Shaping a small binder for ribonuclease VapC

A phenylalanine on one of the target's helices stands out at this site, with leucines and aspartates nearby. The target is ribonuclease VapC from the Rhizobium/Agrobacterium group, and the binder is a 71-residue miniprotein. Every structure and binding outcome here is computed, not measured.

Target sequence: MVKVLFDTNIVIDVLKGVPPASDVLSSYPQRAVSIITWMEVMVGTPGALTDATRDFLRGFQLIGLDENVAEQAVILRQLHRLKLPDAVIWATAKVHGLSLLTRDTKGFPRQHPEIIVPYEV

Starting binder, the first lead: QPSEKEMDKFVKKFKKLKKKYGSPEAVYKKAFKAFLKEFMPGAANASDSNDLFSAQAQFLPFMAQVLERLQ

Folding the sequences together gives this model.
């Protein structure tokens, strides 16, 4: 079974009730998020929903930013002119051998086989 | 998908929960339980982690709508 890392925009789509995002979530029962995605989701969460959103996020494996991910993120930022949060997310996928699910084709070049764009909106 | 009447009823219930319970955590837990009983009764008694996760994924967009109506 393929293990996947969900990018922030996919998780946000689930929280907005976007139906293709909910379908993708069901298709990948072994799923992870970067600590960057966790932080971005929590920053954007209304205070009344903080605990509910935290509980939802426990359904993902949370992958931290260690030295190996940090080193790779620097390389990816320099090579692809990514914003650092996106570089950390992509590096997390690469270091951990995961596919990255994202809608953001502008930041992540599709010719890399680990990048999956699961739906178009 | 809840009707306008179902949504209005839940907004009133949520307001009562906010008055009764002092912490957002307690309010959220009661609101989630009420959501399950009304809209997903099969999941209200389930302890399966997949059923709970699916319910959470539906609850959060629903609650965003509830909060919007409270503005």
């Amino acid at each position: 079974m393929v293990k996947v890392l969900f990018d922030t925009n996919i998780v946000i789509d689930v929280l907005k009730g976007v139906p293709p995002a909910s379908d993708v979530l069901s298709s990948y029962p072994q799923r992870a998020v970067s600590i960057i995605t966790w932080m971005e989701v929590m920053v954007g969460t209304p205070g009344a929903l903080t605990d509910a959103t935290r509980d939802f996020l426990r359904g993902f494996q949370l992958i931290g930013l260690d030295e190996n991910v940090a080193e790779q993120a620097v390389i990816l930022r320099q090579l692809h002119r990514l914003k650092l949060p996106d570089a950390v997310i992509w590096a997390t996928a690469k270091v951990h051998g995961l596919s990255l699910l994202t809608r953001d084709t502008k930041g992540f070049p599709r010719q890399h086989p680990e990048i999956i764009v699961p739906y178009e909106v | 998908q809840p009707s306008e009447k179902e949504m209005d009823k839940f907004v009133k219930k949520f307001k009562k929960l906010k008055k009764k319970y002092g912490s957002p955590e307690a309010v959220y837990k009661k609101a989630f339980k009420a959501f399950l009983k009304e809209f997903m009764p099969g999941a209200a008694n389930a302890s399966d982690s997949n059923d709970l996760f699916s319910a959470q994924a539906q609850f959060l967009p629903f609650m965003a709508q509830v909060l919007e109506r409270l503005q």

That phenylalanine is target F56. The binder's third helix lies across it, while its second helix approaches target D51 and D55. Mutations always refer to the binder, and each variant is made from the current lead and compared with it.

Binder Y28 touches target D51 and A52 and hydrogen-bonds to D55, while binder F59 grazes A52. Would you expect Y28F with F59Q to help engagement? No, predicted engagement is about the same, and the lead stays. F28 shifts to target L49, and Q59 makes no lasting contact. A new salt bridge from binder K29 to target D51 may offset the lost hydrogen bond.

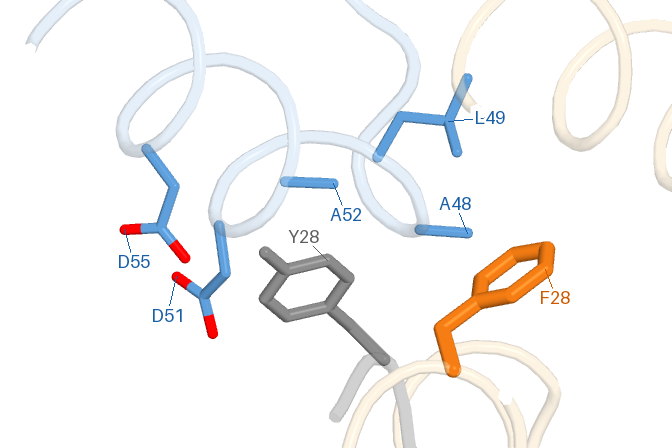
Y28F near target L49, D51 and D55, with the old side chain gray, the new one orange and target residues blue. Dashes in these pictures mark polar contacts in a single prediction; the text counts only contacts that most of the models share.

Y28E alone replaces that same tyrosine beside target D51 and D55. Is the result a worse binder? No, it is predicted to bind better and becomes the current lead. E28 hydrogen-bonds to the target backbone from L49 through A52, where a helix begins. Backbone NH groups at a helix start welcome a carboxylate, which probably outweighs repulsion from target D51.

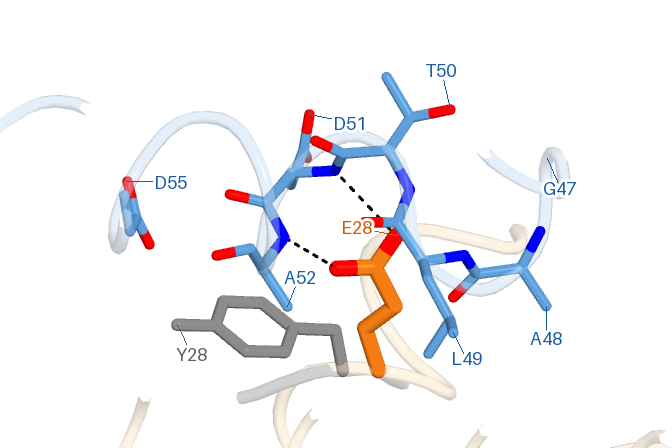
Y28E beside target L49, T50, D51 and A52.

Binder A57 touches target F56, and binder L60 nestles among target L15, L49, A52, T53 and F56. Would the A57R, L60F variant bind less well? Yes, far less well in the prediction, with no reliable placement on the target. Either larger side chain could crowd this hydrophobic patch.

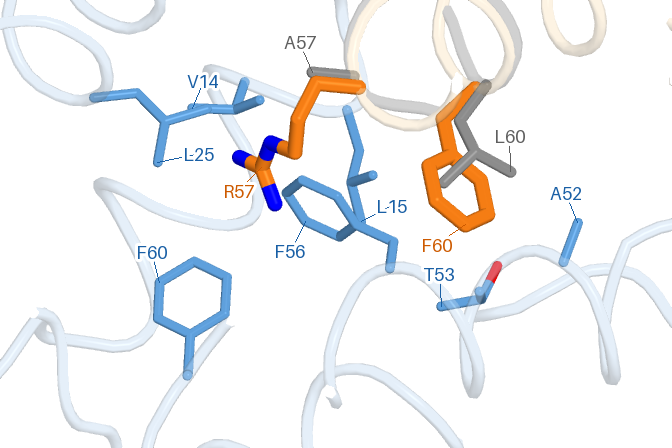
L60F and A57R overlaid on the earlier design's pose, near target L15, L25 and F56.

Binder E25 sits near the like charge of target D51, and binder S54 has no lasting contact. Does the E25S, S54L variant bind less or more avidly? More avidly, the prediction says, and both mutations are kept. S25 hydrogen-bonds to target D51, L54 meets target L25, and binder N50 gains a hydrogen bond to target R31. Relieved repulsion and added hydrophobic contact may both contribute.

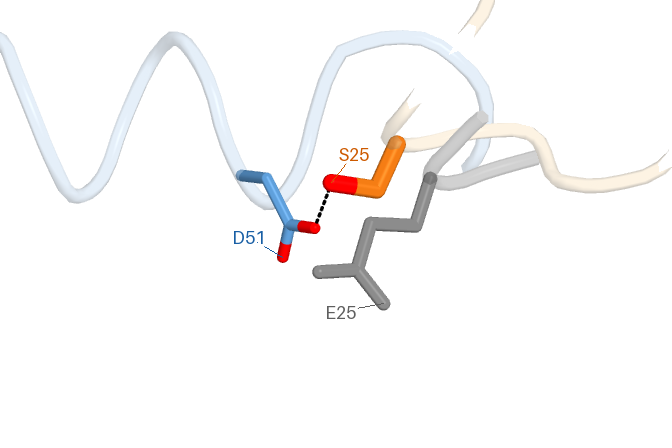
E25S beside target D51.

Binder E28 holds the target backbone at L49 and A52, and binder P61 touches target L15 and G17. Does E28L with P61F reduce the binder's hold? Yes, the modelled hold is reduced. F61 adds contact with target K16, but L28 loses the backbone hydrogen bonds, and binder S25 lets go of target D51. Those polar losses are a plausible cause, though P61F may share the blame.

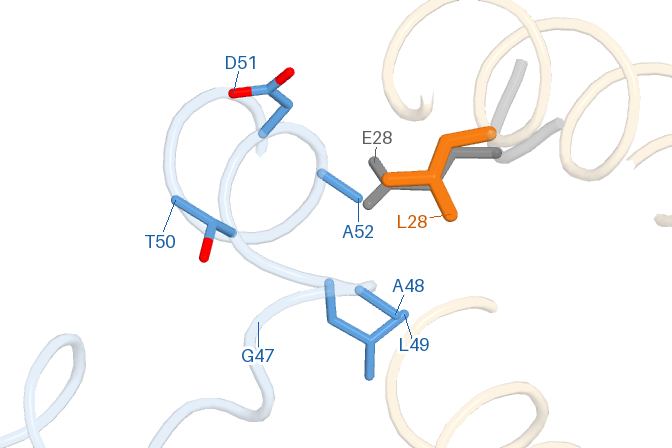
E28L beside target L49, T50, D51 and A52.

Binder F53 rests against target L25, R31, F56, G59 and F60, and binder Q56 against target F56. What do F53Q and Q56K do to affinity? They lower the predicted affinity. Q53 hydrogen-bonds to the backbone of target F56 but leaves the rest of that patch. K56 forms a salt bridge with target D55, apparently too little to repay the lost hydrophobic cover.

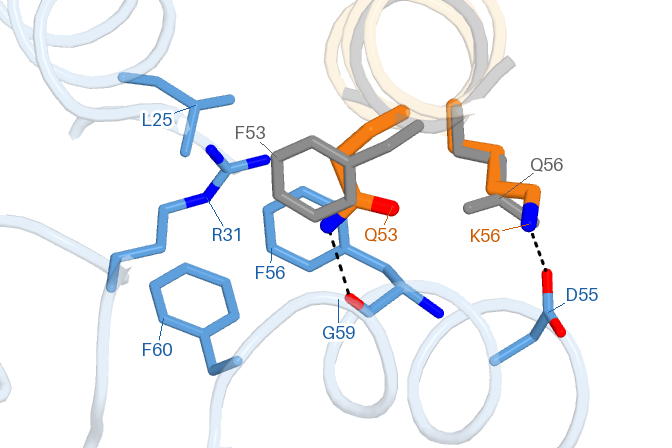
F53Q and Q56K near target R31, D55, F56 and F60.

Binder N50 hydrogen-bonds to target R31, and binder F59 only brushes target A52. Would you expect N50Q with F59L to help? No, the pair is predicted to hinder engagement greatly. Q50 keeps the hydrogen bond, and L59 has no lasting contact, so the contacts do not explain the drop.

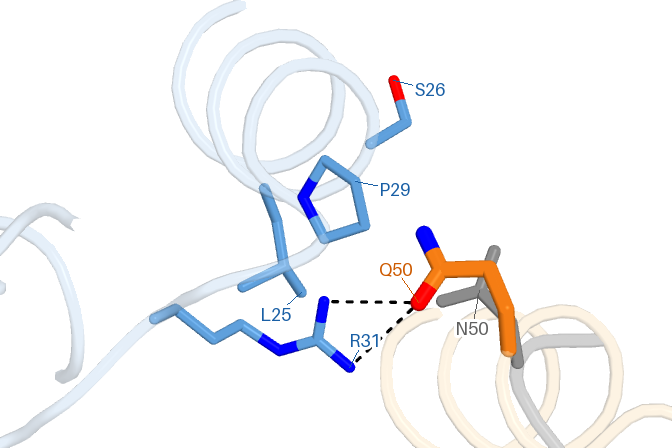
N50Q near target S26, P29 and R31.

Binder L60 lies among target L15, A52, T53 and F56. Is the binder worse after L60Y alone? Yes, it is predicted to bind far worse. Y60 hydrogen-bonds to target T53 but loses F56, while binder S25 and E28 lose contacts too. The ring probably fits poorly and displaces the neighboring helix.

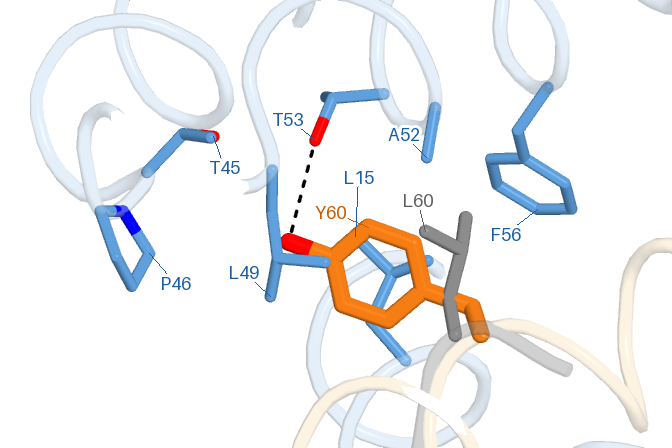
L60Y among target L15, L49, T53 and F56.

Binder S25 hydrogen-bonds to target D51, and binder A57 sits against target F56. Would the S25Y, A57I variant bind less well? Yes, far less well by prediction, and no dependable bound arrangement emerges. As with A57R, position 57 may lack room, but neither substitution there is tested alone.

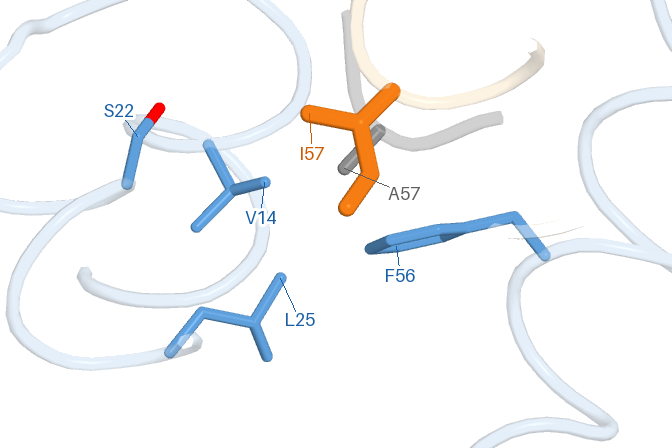
A57I near target V14, L25 and F56.

Binder L54 touches target L25, and binder L67 touches target A48 and L49. Does the L54V, L67Q variant bind less or more avidly? Far less avidly, as computed, with its position on the target uncertain. A shorter side chain at 54 and a polar one at 67 could each weaken hydrophobic contact.

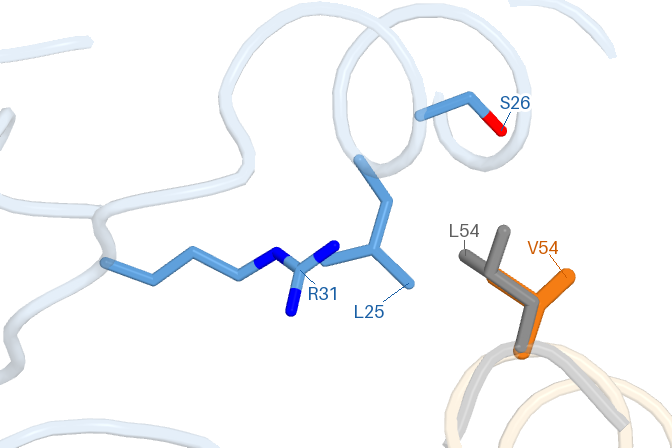
L54V overlaid on the earlier design's pose, near target L25, S26 and R31.

Binder Q56 lies along target F56. Does Q56S reduce the binder's hold? Yes, the predicted hold falls sharply, and the binder has no convincing docked position. Serine is probably too short to cover the ring as glutamine's methylene groups do.

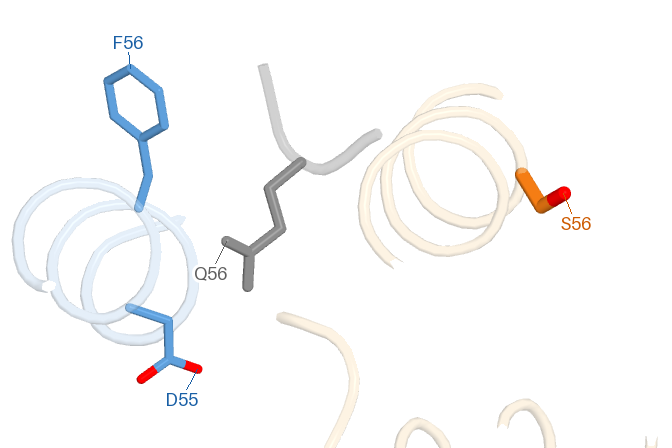
Q56S overlaid on the earlier design's pose, beside target D55 and F56.

Binder S25 bonds to target D51, and binder F53 covers the patch from target L25 to F60. What do S25R and F53I do to affinity? They raise the predicted affinity, and both enter the current lead. R25 rests against target D51 and forms a salt bridge with D55, despite nearby R58. I53 gives up target L25 but keeps R31, F56, G59 and F60. A positive charge plausibly suits the aspartates, while isoleucine preserves hydrophobic cover.

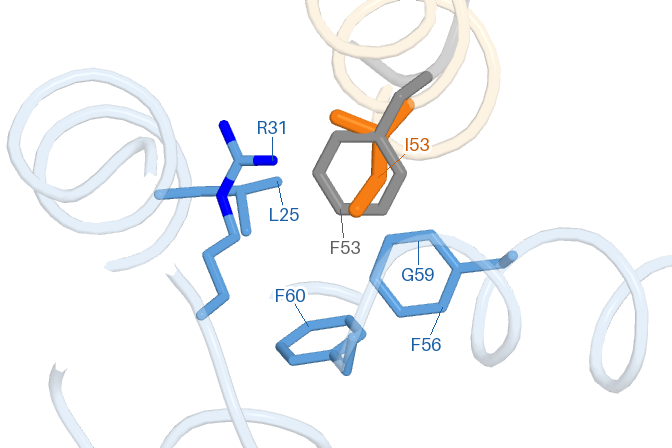
F53I among target L25, R31, F56, G59 and F60.

Binder I53 contacts target R31, F56, G59 and F60, while binder A64 scarcely reaches target L49. Would you expect I53Q with A64I to help? No, modelled engagement is much poorer. I64 meets target L49, but Q53 loses R31 and F60. Glutamine again seems a poor match here, although the branched isoleucine at 64 may also cost something.

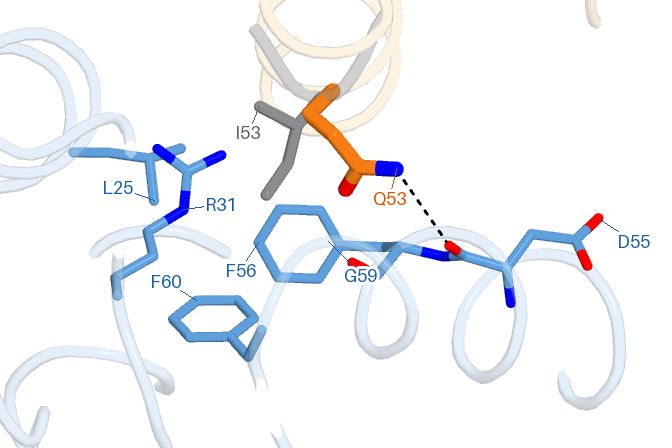
I53Q near target R31, F56, G59 and F60.

Binder L60 still sits between target L15 and F56, and binder L67 against A48 and L49. Is the binder worse after L60Y with L67M? Yes, it is predicted to bind far worse, with no trustworthy placement. L60Y was already damaging alone, so this says little about methionine at 67.

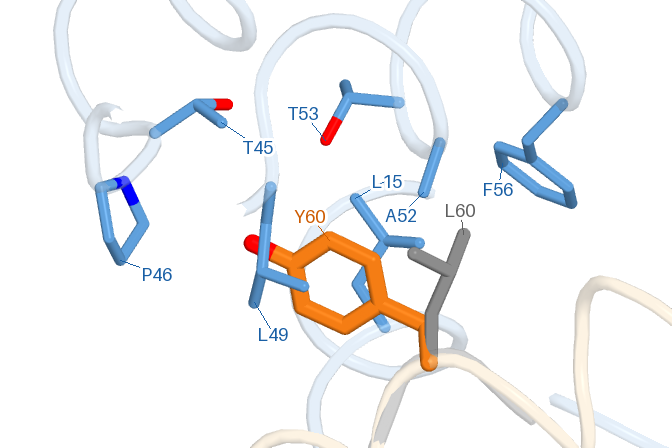
L60Y near target L15, L49, T53 and F56.

Binder I53 and L60 flank target F56. Would the I53V, L60D variant bind less well? Yes, far less well according to the prediction, which leaves its position unresolved. Burying aspartate in a hydrophobic patch is the likelier problem, though valine also offers less surface.

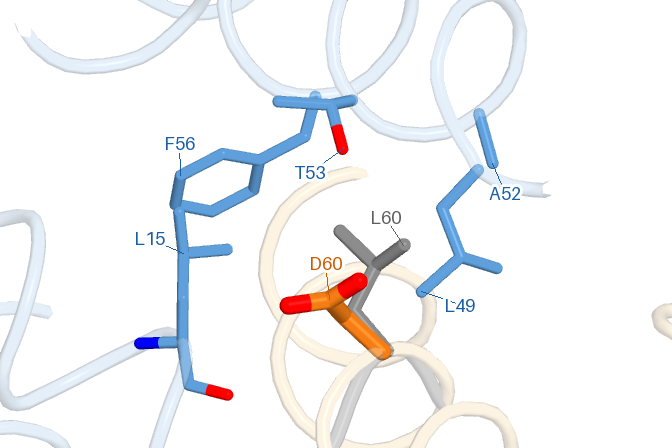
L60D overlaid on the earlier design's pose, near target L15, A52 and F56.

Binder I53 covers target R31, F56, G59 and F60, and binder Q56 also touches F56. Does the I53G, Q56Y variant bind less or more avidly? Less avidly, in the model. Y56 keeps target F56, adds A52 and hydrogen-bonds to D55, but G53 makes almost no contact. Removing that side chain probably costs more than the tyrosine returns.

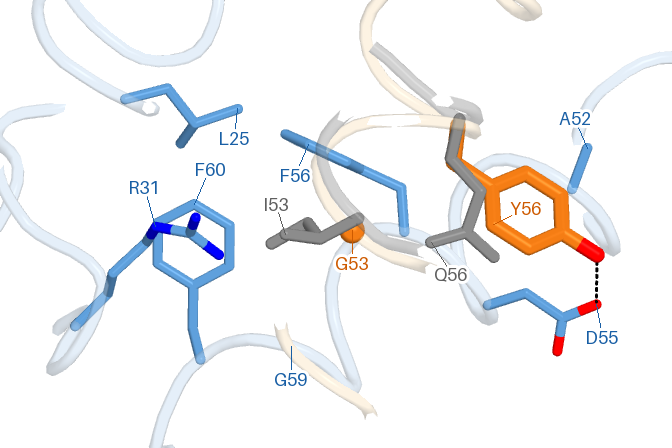
I53G and Q56Y near target A52, D55, F56 and F60.

Binder P24 has no lasting target contact, and binder A64 only skims target L49. Does P24Q with A64L reduce the hold? No, the predicted hold becomes firmer, and both mutations are kept. Q24 hydrogen-bonds to the backbone of target G47 and touches A48, L64 reaches P46, and binder E28 regains contact with A48 and L49. Together they seem to enclose this target loop.

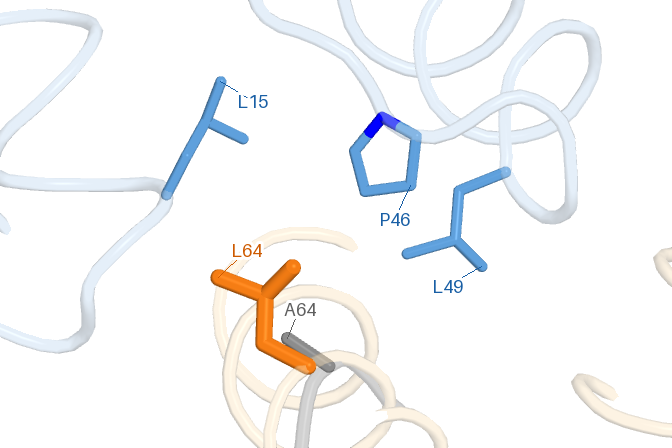
A64L near target L15, P46 and L49.

This variant is the best overall, carrying P24Q, E25R, Y28E, F53I, S54L and A64L relative to the start. It is predicted to bind far better than the starting design, with a confidently modelled interface.

Final binder: QPSEKEMDKFVKKFKKLKKKYGSQRAVEKKAFKAFLKEFMPGAANASDSNDLILAQAQFLPFMLQVLERLQ

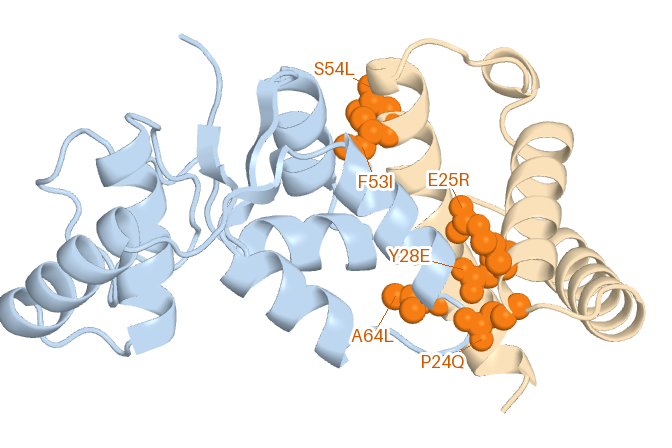
The final complex, with the target pale blue, the binder pale orange and side chains that differ from the start as orange spheres.

The predictions favor close-fitting cover around target F56: leucine at binder position 60, isoleucine or phenylalanine at 53, a side chain longer than serine at 56, and leucine at 54 against target L25. Along the target's P46 to L49 loop, they favor leucines at 64 and 67 and glutamine at 24. On the polar side, they favor glutamate at 28 to meet the backbone at the helix start, and arginine at 25 facing target D51 and D55.

The clearest mutations to avoid are L60Y and Q56S, each tested alone. Evidence from paired mutations also argues, less firmly, against phenylalanine or aspartate at 60, bulk at 57, glutamine or glycine at 53, and leucine at 28. Here a new hydrogen bond or salt bridge does not appear to repay lost cover around target F56.